Designing a minibinder against an AcrR family regulator

The target is an AcrR family transcriptional regulator from Cellulomonas.

Target sequence: MTSSDGRSLRAQGTRARIAEAATRLFLDDGYGPTTITAVGRAAGVGVQTVYYSYPSKSDILVGCLDHAVDGADRRDAAPDLAEQPWVRAVVAEADPARRVFLHARGAAELLGRAAAVQDLVRAHAVGDPVLHAAWERDEARRRAVHRLLVEACERDGVLRAGLDVEQATDLVTLVLGPEPWNALVRRGGWSALAWVRWAHRTLLADLVPSRWEPDA

Starting binder: MSDSFSKLSDEEKEELKAIIEKLEKAKASGEDSEEVEVELFDWLLKHLGDSDAADDAFDSIVKR

The predicted pose of the binder on its target:
């Protein structure tokens, strides 16, 4: 459950400071060149404190990912993304076009915080079991959230014929993944809203059947 | 584009005007207008009932 122990809260704060400093160094200087000593210096803690919080550089990068996805005010367990207010709003929205827009917008907020770190984890996962496991866990967590959108569409009878829930979830996970975000927004200069509008159009075309609509 | 707006009530037209004025004020003051642009697009989706119409209307309004 949550811890109210002052020692546990201080440890969480120290882990967050280390993750924040490490994120800047990894993104600015590269993962390979960044040392645990440099992370400690940037975080304002000794090397021993860094090591106590994160036993290896790979563990630090996993901590960066968790911090980026979950936010600064963390407990020991990552919050369930499915329980966030924006996800509940998506599931509750009755209009499929607006539902997909709300979902793409919520994904964009997460990607804006996390996509660069997700890219680093994926890029260094080959040959690193810690990073590979983190990459798989992150993708599975994102997929579970995207499945909730798809299940809401299926429940309402608006999912395109020929797609099952798993196939539709695969498509959402692809379109709303870190790679299109990094390619279009981070490297391509697109605004977040331009990406959201593109993702929204793309997902509507793939998920929801075109249909004539009598004047409602 | 003109067909997209023909179904809006007078009240809906006033709401849209208010959002557009907010957008113009943010741009004139040099503030980040992204939140207002999101509000505009969400409003258009809700009231035009068609994502293509909302896209076209958004582009027309933002680009003049």
């Amino acid at each position: 459950m949550t811890s109210s122990d002052g020692r546990s809260l201080r440890a969480q704060g120290t882990r967050a400071r280390i993750a924040e400093a490490a994120t800047r160094l990894f993104l600015d200087d590269g993962y390979g060149p960044t040392t645990i000593t440099a992370v400690g210096r940037a975080a304002g803690v000794g090397v021993q404190t860094v090591y106590y919080s994160y036993p290896s550089k790979s563990d630090i990068l996993v901590g960066c990912l968790d911090h980026a996805v979950d936010g600064a005010d963390r407990r020991d367990a990552a919050p369930d993304l499915a329980e966030q207010p924006w996800v509940r709003a998506v599931v509750a929205e009755a209009d499929p076009a607006r539902r997909v827009f709300l979902h793409a917008r919520g994904a964009a907020e997460l990607l804006g915080r996390a996509a660069a770190v997700q890219d680093l984890v994926r890029a260094h996962a080959v040959g690193d079991p810690v990073l590979h496991a983190a990459w798989e866990r992150d993708e599975a967590r994102r997929r579970a959230v995207h499945r909730l959108l798809v299940e809401a569409c299926e429940r309402d009878g608006v999912l395109r014929a020929g797609l099952d829930v798993e196939q539709a979830t695969d498509l959402v996970t692809l379109v709303l993944g870190p790679e299109p975000w990094n390619a279009l927004v981070r490297r391509g200069g697109w605004s977040a809203l331009a990406w959201v509008r593109w993702a929204h159009r793309t997902l509507l075309a793939d998920l929801v059947p075109s249909r004539w609509e009598p004047d409602a | 584009m003109s067909d997209s707006f023909s179904k809006l009530s007078d009240e809906e037209k006033e709401e849209l005007k208010a959002i557009i004025e907010k957008l113009e004020k943010a741009k004139a003051s040099g503030e980040d207008s992204e939140e207002v642009e999101v509000e505009l697009f969400d409003w258009l989706l809700k009231h035009l009932g068609d994502s293509d119409a909302a896209d076209d209307a958004f582009d027309s309004i933002v680009k003049r």

Every structure and every change in binding we discuss is computed, and none is measured.

Step 1. Under E34S+D42L+F58L, the binder's interface with the target is predicted to become much weaker. Look at what these residues do in the starting design, our template. On the binder's second helix, E34 hydrogen-bonds to the backbone of target L193, while D42 forms a salt bridge with target R98 and lies against target F101. On the third helix, F58 rests on the target's L193 and R197. With all three replaced, the binder has no reliable placement, so we cannot read new contacts or blame any one substitution. We keep the template.

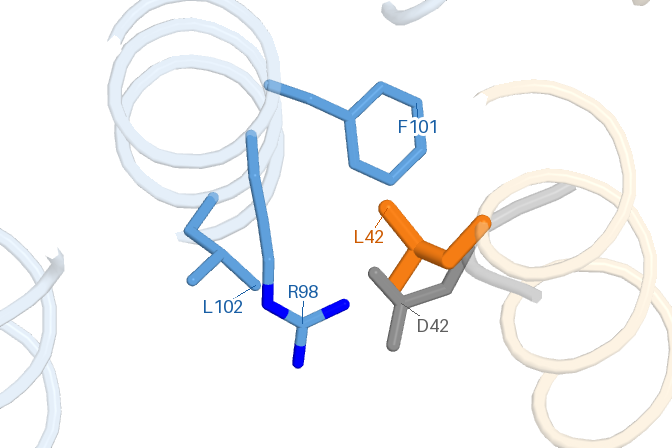
D42L beside target R98, F101 and L102, with the old side chain in gray, the new one in orange and target residues in blue. Here and below, any dashes link polar atoms that lie close in one sampled model; some don't hold up in repeat predictions, and the text doesn't count them.

Step 2. Were the binder to take on E34Y, the predicted result would be an improvement in binding. The glutamate's backbone hydrogen bond disappears, and the tyrosine settles against target A192 and L193. Both are nonpolar, so a broad ring probably suits them better than a carboxylate does. There are side effects: binder V38 loses touch with L193, and binder E35 now lies near the like charge of target E109. We carry E34Y into the template.

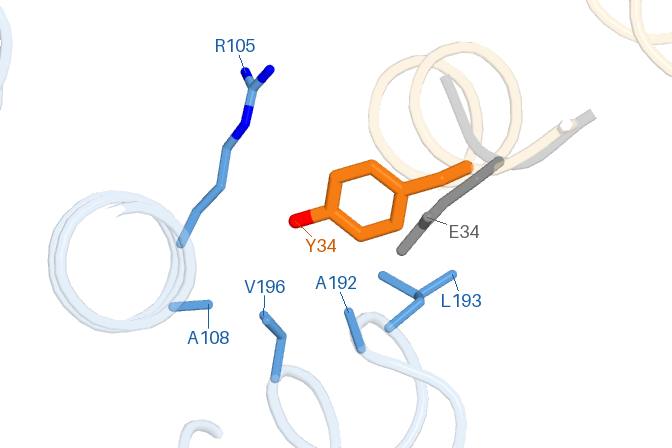
E34Y with target R105, A108, A192, L193 and V196.

Step 3. The D42Q substitution greatly reduces predicted affinity for the target. Glutamine is polar, but it is longer than aspartate and has no charge, so it cannot reproduce the salt bridge to target R98. The variant finds no dependable binding position. Since nothing else is substituted, we can infer that the aspartate matters, most likely through its charge. D42 stays.

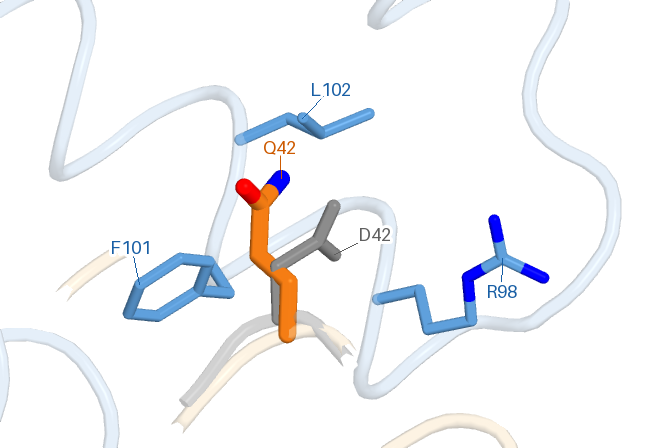
D42Q with target R98, F101 and L102.

Step 4. Under L45F, we expect a far weaker interface. In the template, L45 sits on the second helix and nestles among the target's R98, F101 and H200. Phenylalanine is hydrophobic too, yet with it the binder cannot be placed with confidence. A plausible reading is that the rigid ring is too bulky for this space. We keep the leucine.

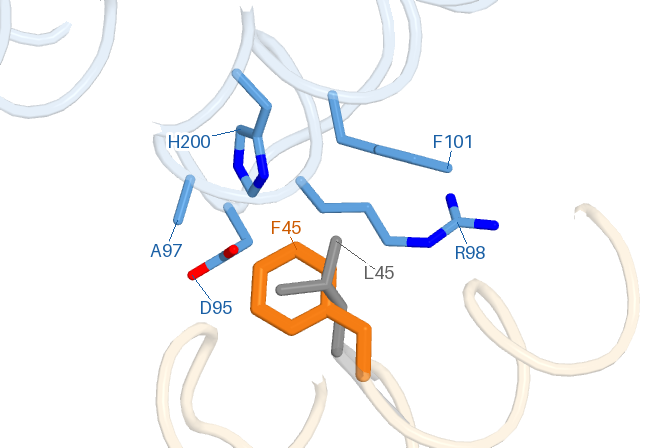
L45F with target D95, A97, R98, F101 and H200.

Step 5. With D55W, the binder is predicted to bind better. On the third helix, D55 makes salt bridges with target R197 and R201, plus a backbone hydrogen bond with R197. Tryptophan gives these up, lies against both arginines, and hydrogen-bonds to target H200. Some neighboring contacts go as well: binder F41 and F58 leave R197, and binder L45 leaves H200. Why might the trade pay? Arginine offers a flat guanidinium group and a stretch of hydrocarbon, both good surfaces for an indole ring, whereas exposed salt bridges compete with water. D55W joins E34Y in the template.

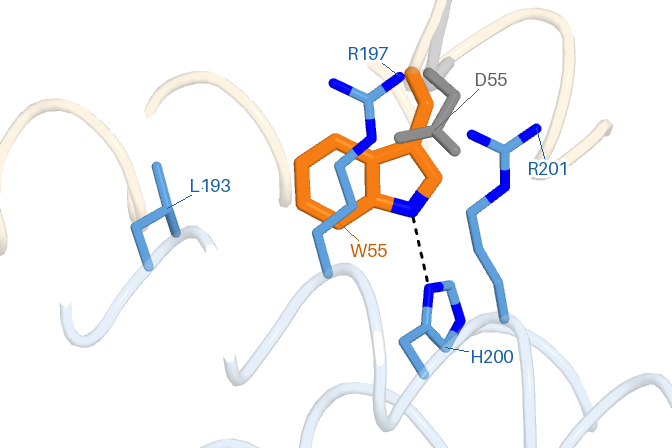
D55W with target L193, R197, H200 and R201.

Step 6. The Y34E+F41V+L45I combination is about neutral with respect to predicted affinity. Back as glutamate, binder residue 34 only grazes target A192. At 41, phenylalanine touches target F101 and H200, while valine keeps only F101. I45 retains the leucine's contacts with target A97, R98 and F101 and adds H200. Elsewhere, binder W55 gains target F101 and L193, binder E37 loses L193, and binder K46 is no longer close to the like charge of R98. Gains may be offsetting the loss of the tyrosine, but we cannot separate them. The template is unchanged.

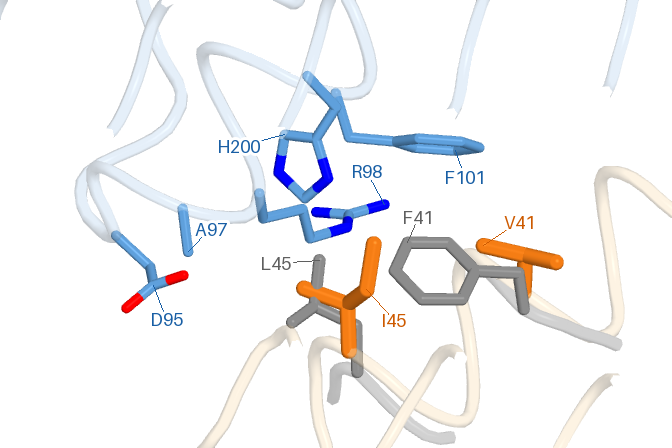
L45I and F41V with target D95, A97, R98, F101 and H200.

Step 7. Under Y34F+D42I+D59S, the modelled interface becomes much weaker. F34 still covers target L193 but loses A192. I42 stays against target F101, without the salt bridge to R98. On the third helix, S59 offers target R197 a hydrogen bond where aspartate offers a salt bridge. Binder D56 picks up a bridge to R197, and W55 reaches target F101 and V196, while K46 drops away from R98. Given step 3, the missing aspartate at 42 is a reasonable suspect, though the other two substitutions may contribute. None is carried forward.

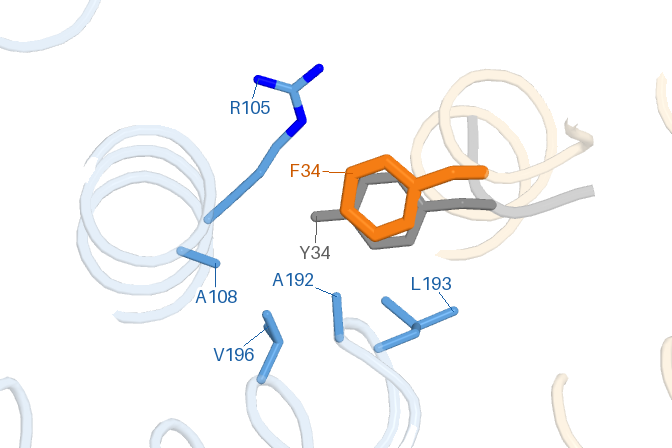
Y34F with target R105, A108, A192, L193 and V196.

Step 8. Were the binder to take on Y34K+F58Y+D59E, we would expect a large loss of binding. The binder shifts on the target. K34 leaves the target's A192 and L193 for a salt bridge with E109, along with packing and a backbone hydrogen bond at R105. Y58 touches target F101 as well as L193, and E59 keeps the bridge to R197 while adding L193. Binder E37 trades L193 for a bridge to R105, and V38 trades F101 for target L102. Many of these contacts look attractive, so they do not readily explain the loss, although the displacement may be part of it. The template stands.

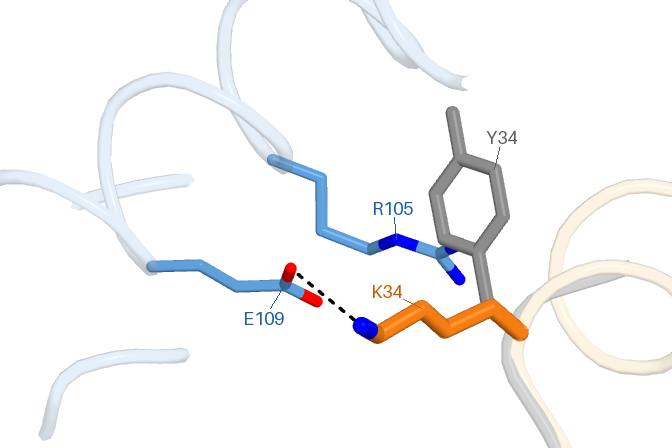
Y34K with target R105 and E109, the old binder laid onto the new pose.

Step 9. The Y34K substitution, on its own, sharply reduces predicted affinity. The tyrosine's packing against target A192 and L193 is gone, and here the lysine finds no lasting partner. Binder K46 also stops resting on target R98. A flexible, charged side chain seems a poor replacement for a ring on this nonpolar patch, and that could account for much of the previous step's loss. We keep Y34.

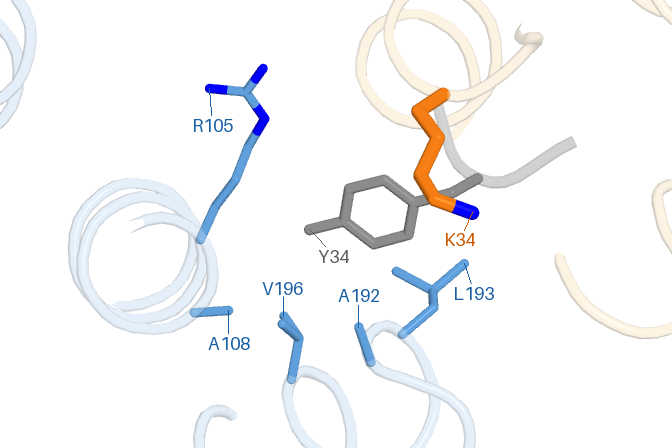
Y34K with target R105, A108, A192, L193 and V196.

Step 10. Under L45I alone, the predicted interface becomes neither stronger nor weaker. Isoleucine holds on to target A97 and R98 but loses the leucine's contact with F101. The two side chains match in size and are both nonpolar, which apparently counts for more here than where they branch. With nothing gained, L45 remains.

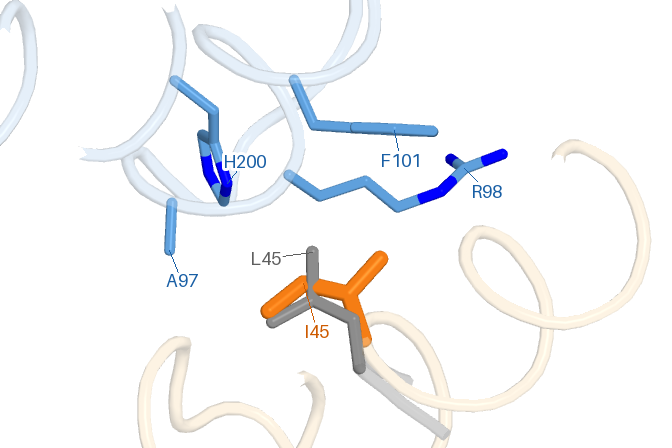
L45I with target A97, R98, F101 and H200.

Step 11. Were the binder to take on S33T+E35R+S51A, the computed result would be better binding. Residue 33, on the second helix, has no steady contact before or after. Its neighbor E35 sits near target E109, two negative charges together, and arginine removes that pairing while only brushing E109. On the third helix, residue 51 just skims target A97, H200 and L204, as either serine or alanine. Relief of repulsion is one possible explanation, and alanine's preference for helices is another, but no substitution is tested alone. All three enter the template.

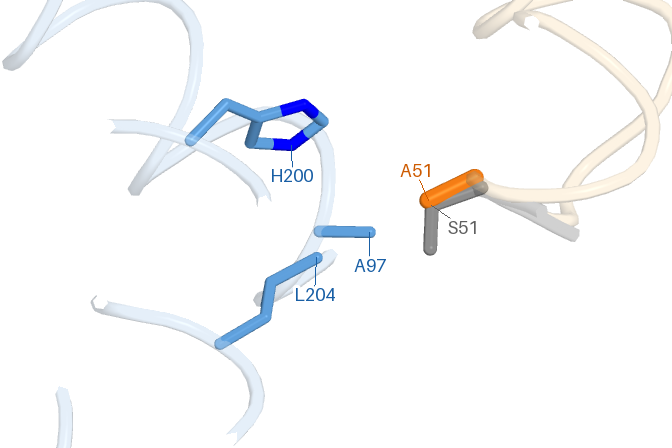
S51A with target A97, H200 and L204.

Step 12. The L45K substitution greatly lowers the expected affinity. Leucine fits against the target's A97, R98 and F101, whereas the lysine variant has no trustworthy binding position. Lysine would bring a positive charge into a largely nonpolar spot, right beside an arginine, which is a likely reason for the loss. Leucine stays.

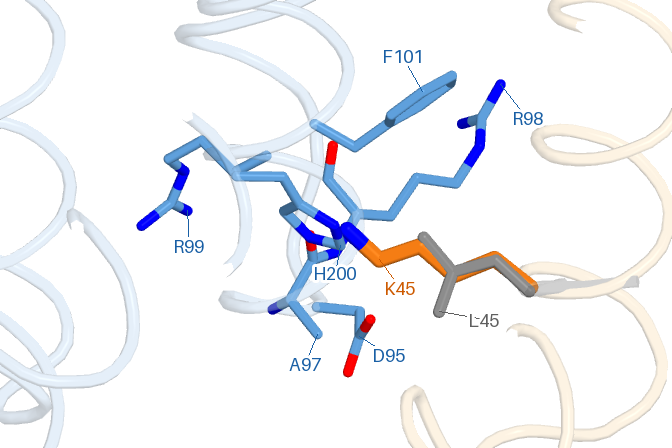
L45K with target D95, A97, R98, R99, F101 and H200, the variant laid onto the earlier design's pose.

Step 13. Under V38F, the interface is predicted to weaken. V38, on the second helix, lies against target F101 and R105. Phenylalanine keeps both and also reaches target L193 and V196. So we have broader contact and a worse outcome, which the contacts themselves do not explain. Crowding is a possibility. We keep the valine.

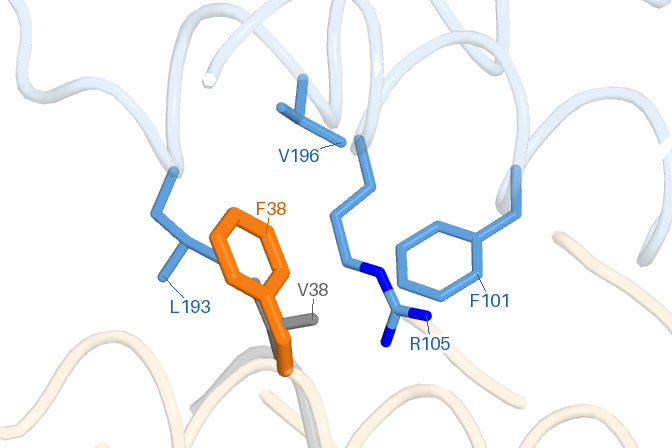
V38F with target F101, R105, L193 and V196.

Step 14. With L45V, we expect essentially no change in binding. Like isoleucine, valine touches target A97 and R98 and lets go of F101. Binder K46 also ceases to sit near the like charge of R98. Taken together, the variants at 45 suggest a site that accepts branched aliphatic side chains but is poorly suited to a ring or a positive charge. The template keeps L45.

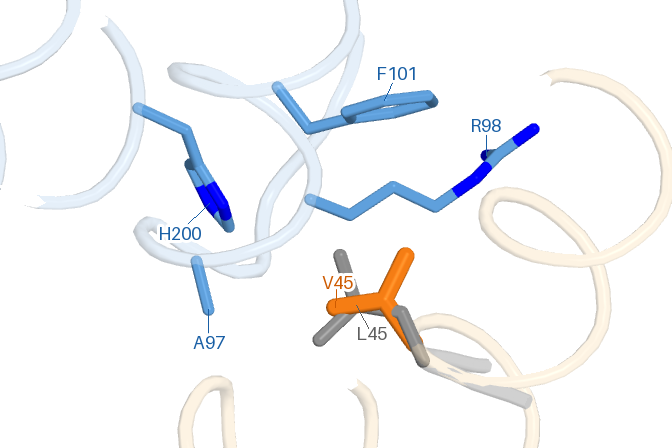
L45V with target A97, R98, F101 and H200.

Step 15. The W55E substitution reduces predicted affinity for the target. Glutamate restores salt bridges to target R197 and R201 and gives up the hydrogen bond to H200. Binder F41 and F58 return to R197, and L45 to H200, much as they sit with the original aspartate. Both acids therefore fare worse than tryptophan, which supports the idea that covering these arginines is worth more here than pairing with their charges. W55 stays.

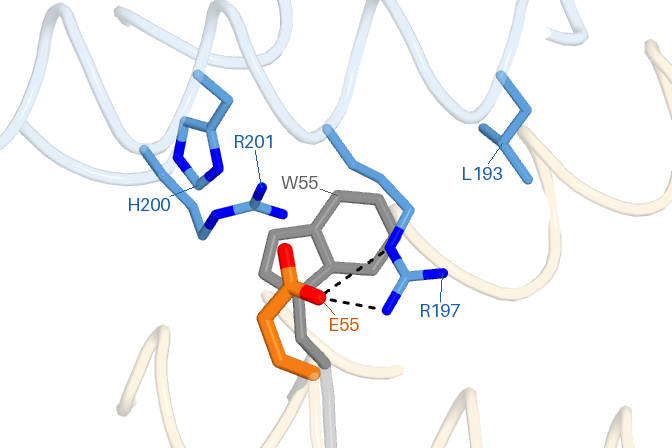
W55E with target L193, R197, H200 and R201.

The best design overall is the template from step 11, carrying S33T+E34Y+E35R+S51A+D55W. It is predicted to bind far better than the starting design, and its modelled interface is a confident one.

Final binder: MSDSFSKLSDEEKEELKAIIEKLEKAKASGEDTYRVEVELFDWLLKHLGDADAAWDAFDSIVKR

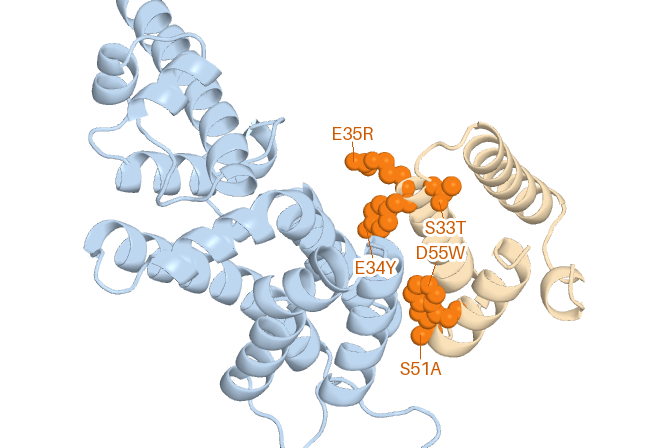
The whole final complex, with the target in pale blue, the binder in pale orange and side chains that differ from the start as orange spheres.

So what does this target want? The predictions favor two aromatic anchors on the binder: tyrosine at 34, over target A192 and L193, and tryptophan at 55, across target R197 and R201 with a hydrogen bond to H200. Between them, they favor aspartate at 42 to pair with target R98, valine at 38 against target F101 and R105, and leucine, isoleucine or valine at 45, beside target A97 and R98.

Other binder residues support the modelled interface, though none is tested alone. F41 rests on target F101 and H200, and E37 and F58 on target L193. D52 and D59 form salt bridges with target R201 and R197 respectively, and G49 makes a backbone hydrogen bond with target R211.

The predictions argue against lysine at 34 or 45, phenylalanine at 38 or 45, an acid at 55, and giving up the aspartate at 42. More tentatively, they favor keeping negative charge at binder position 35 away from target E109. Above all, they favor side chains that fit each site, since extra contacts and extra salt bridges do not reliably improve predicted binding.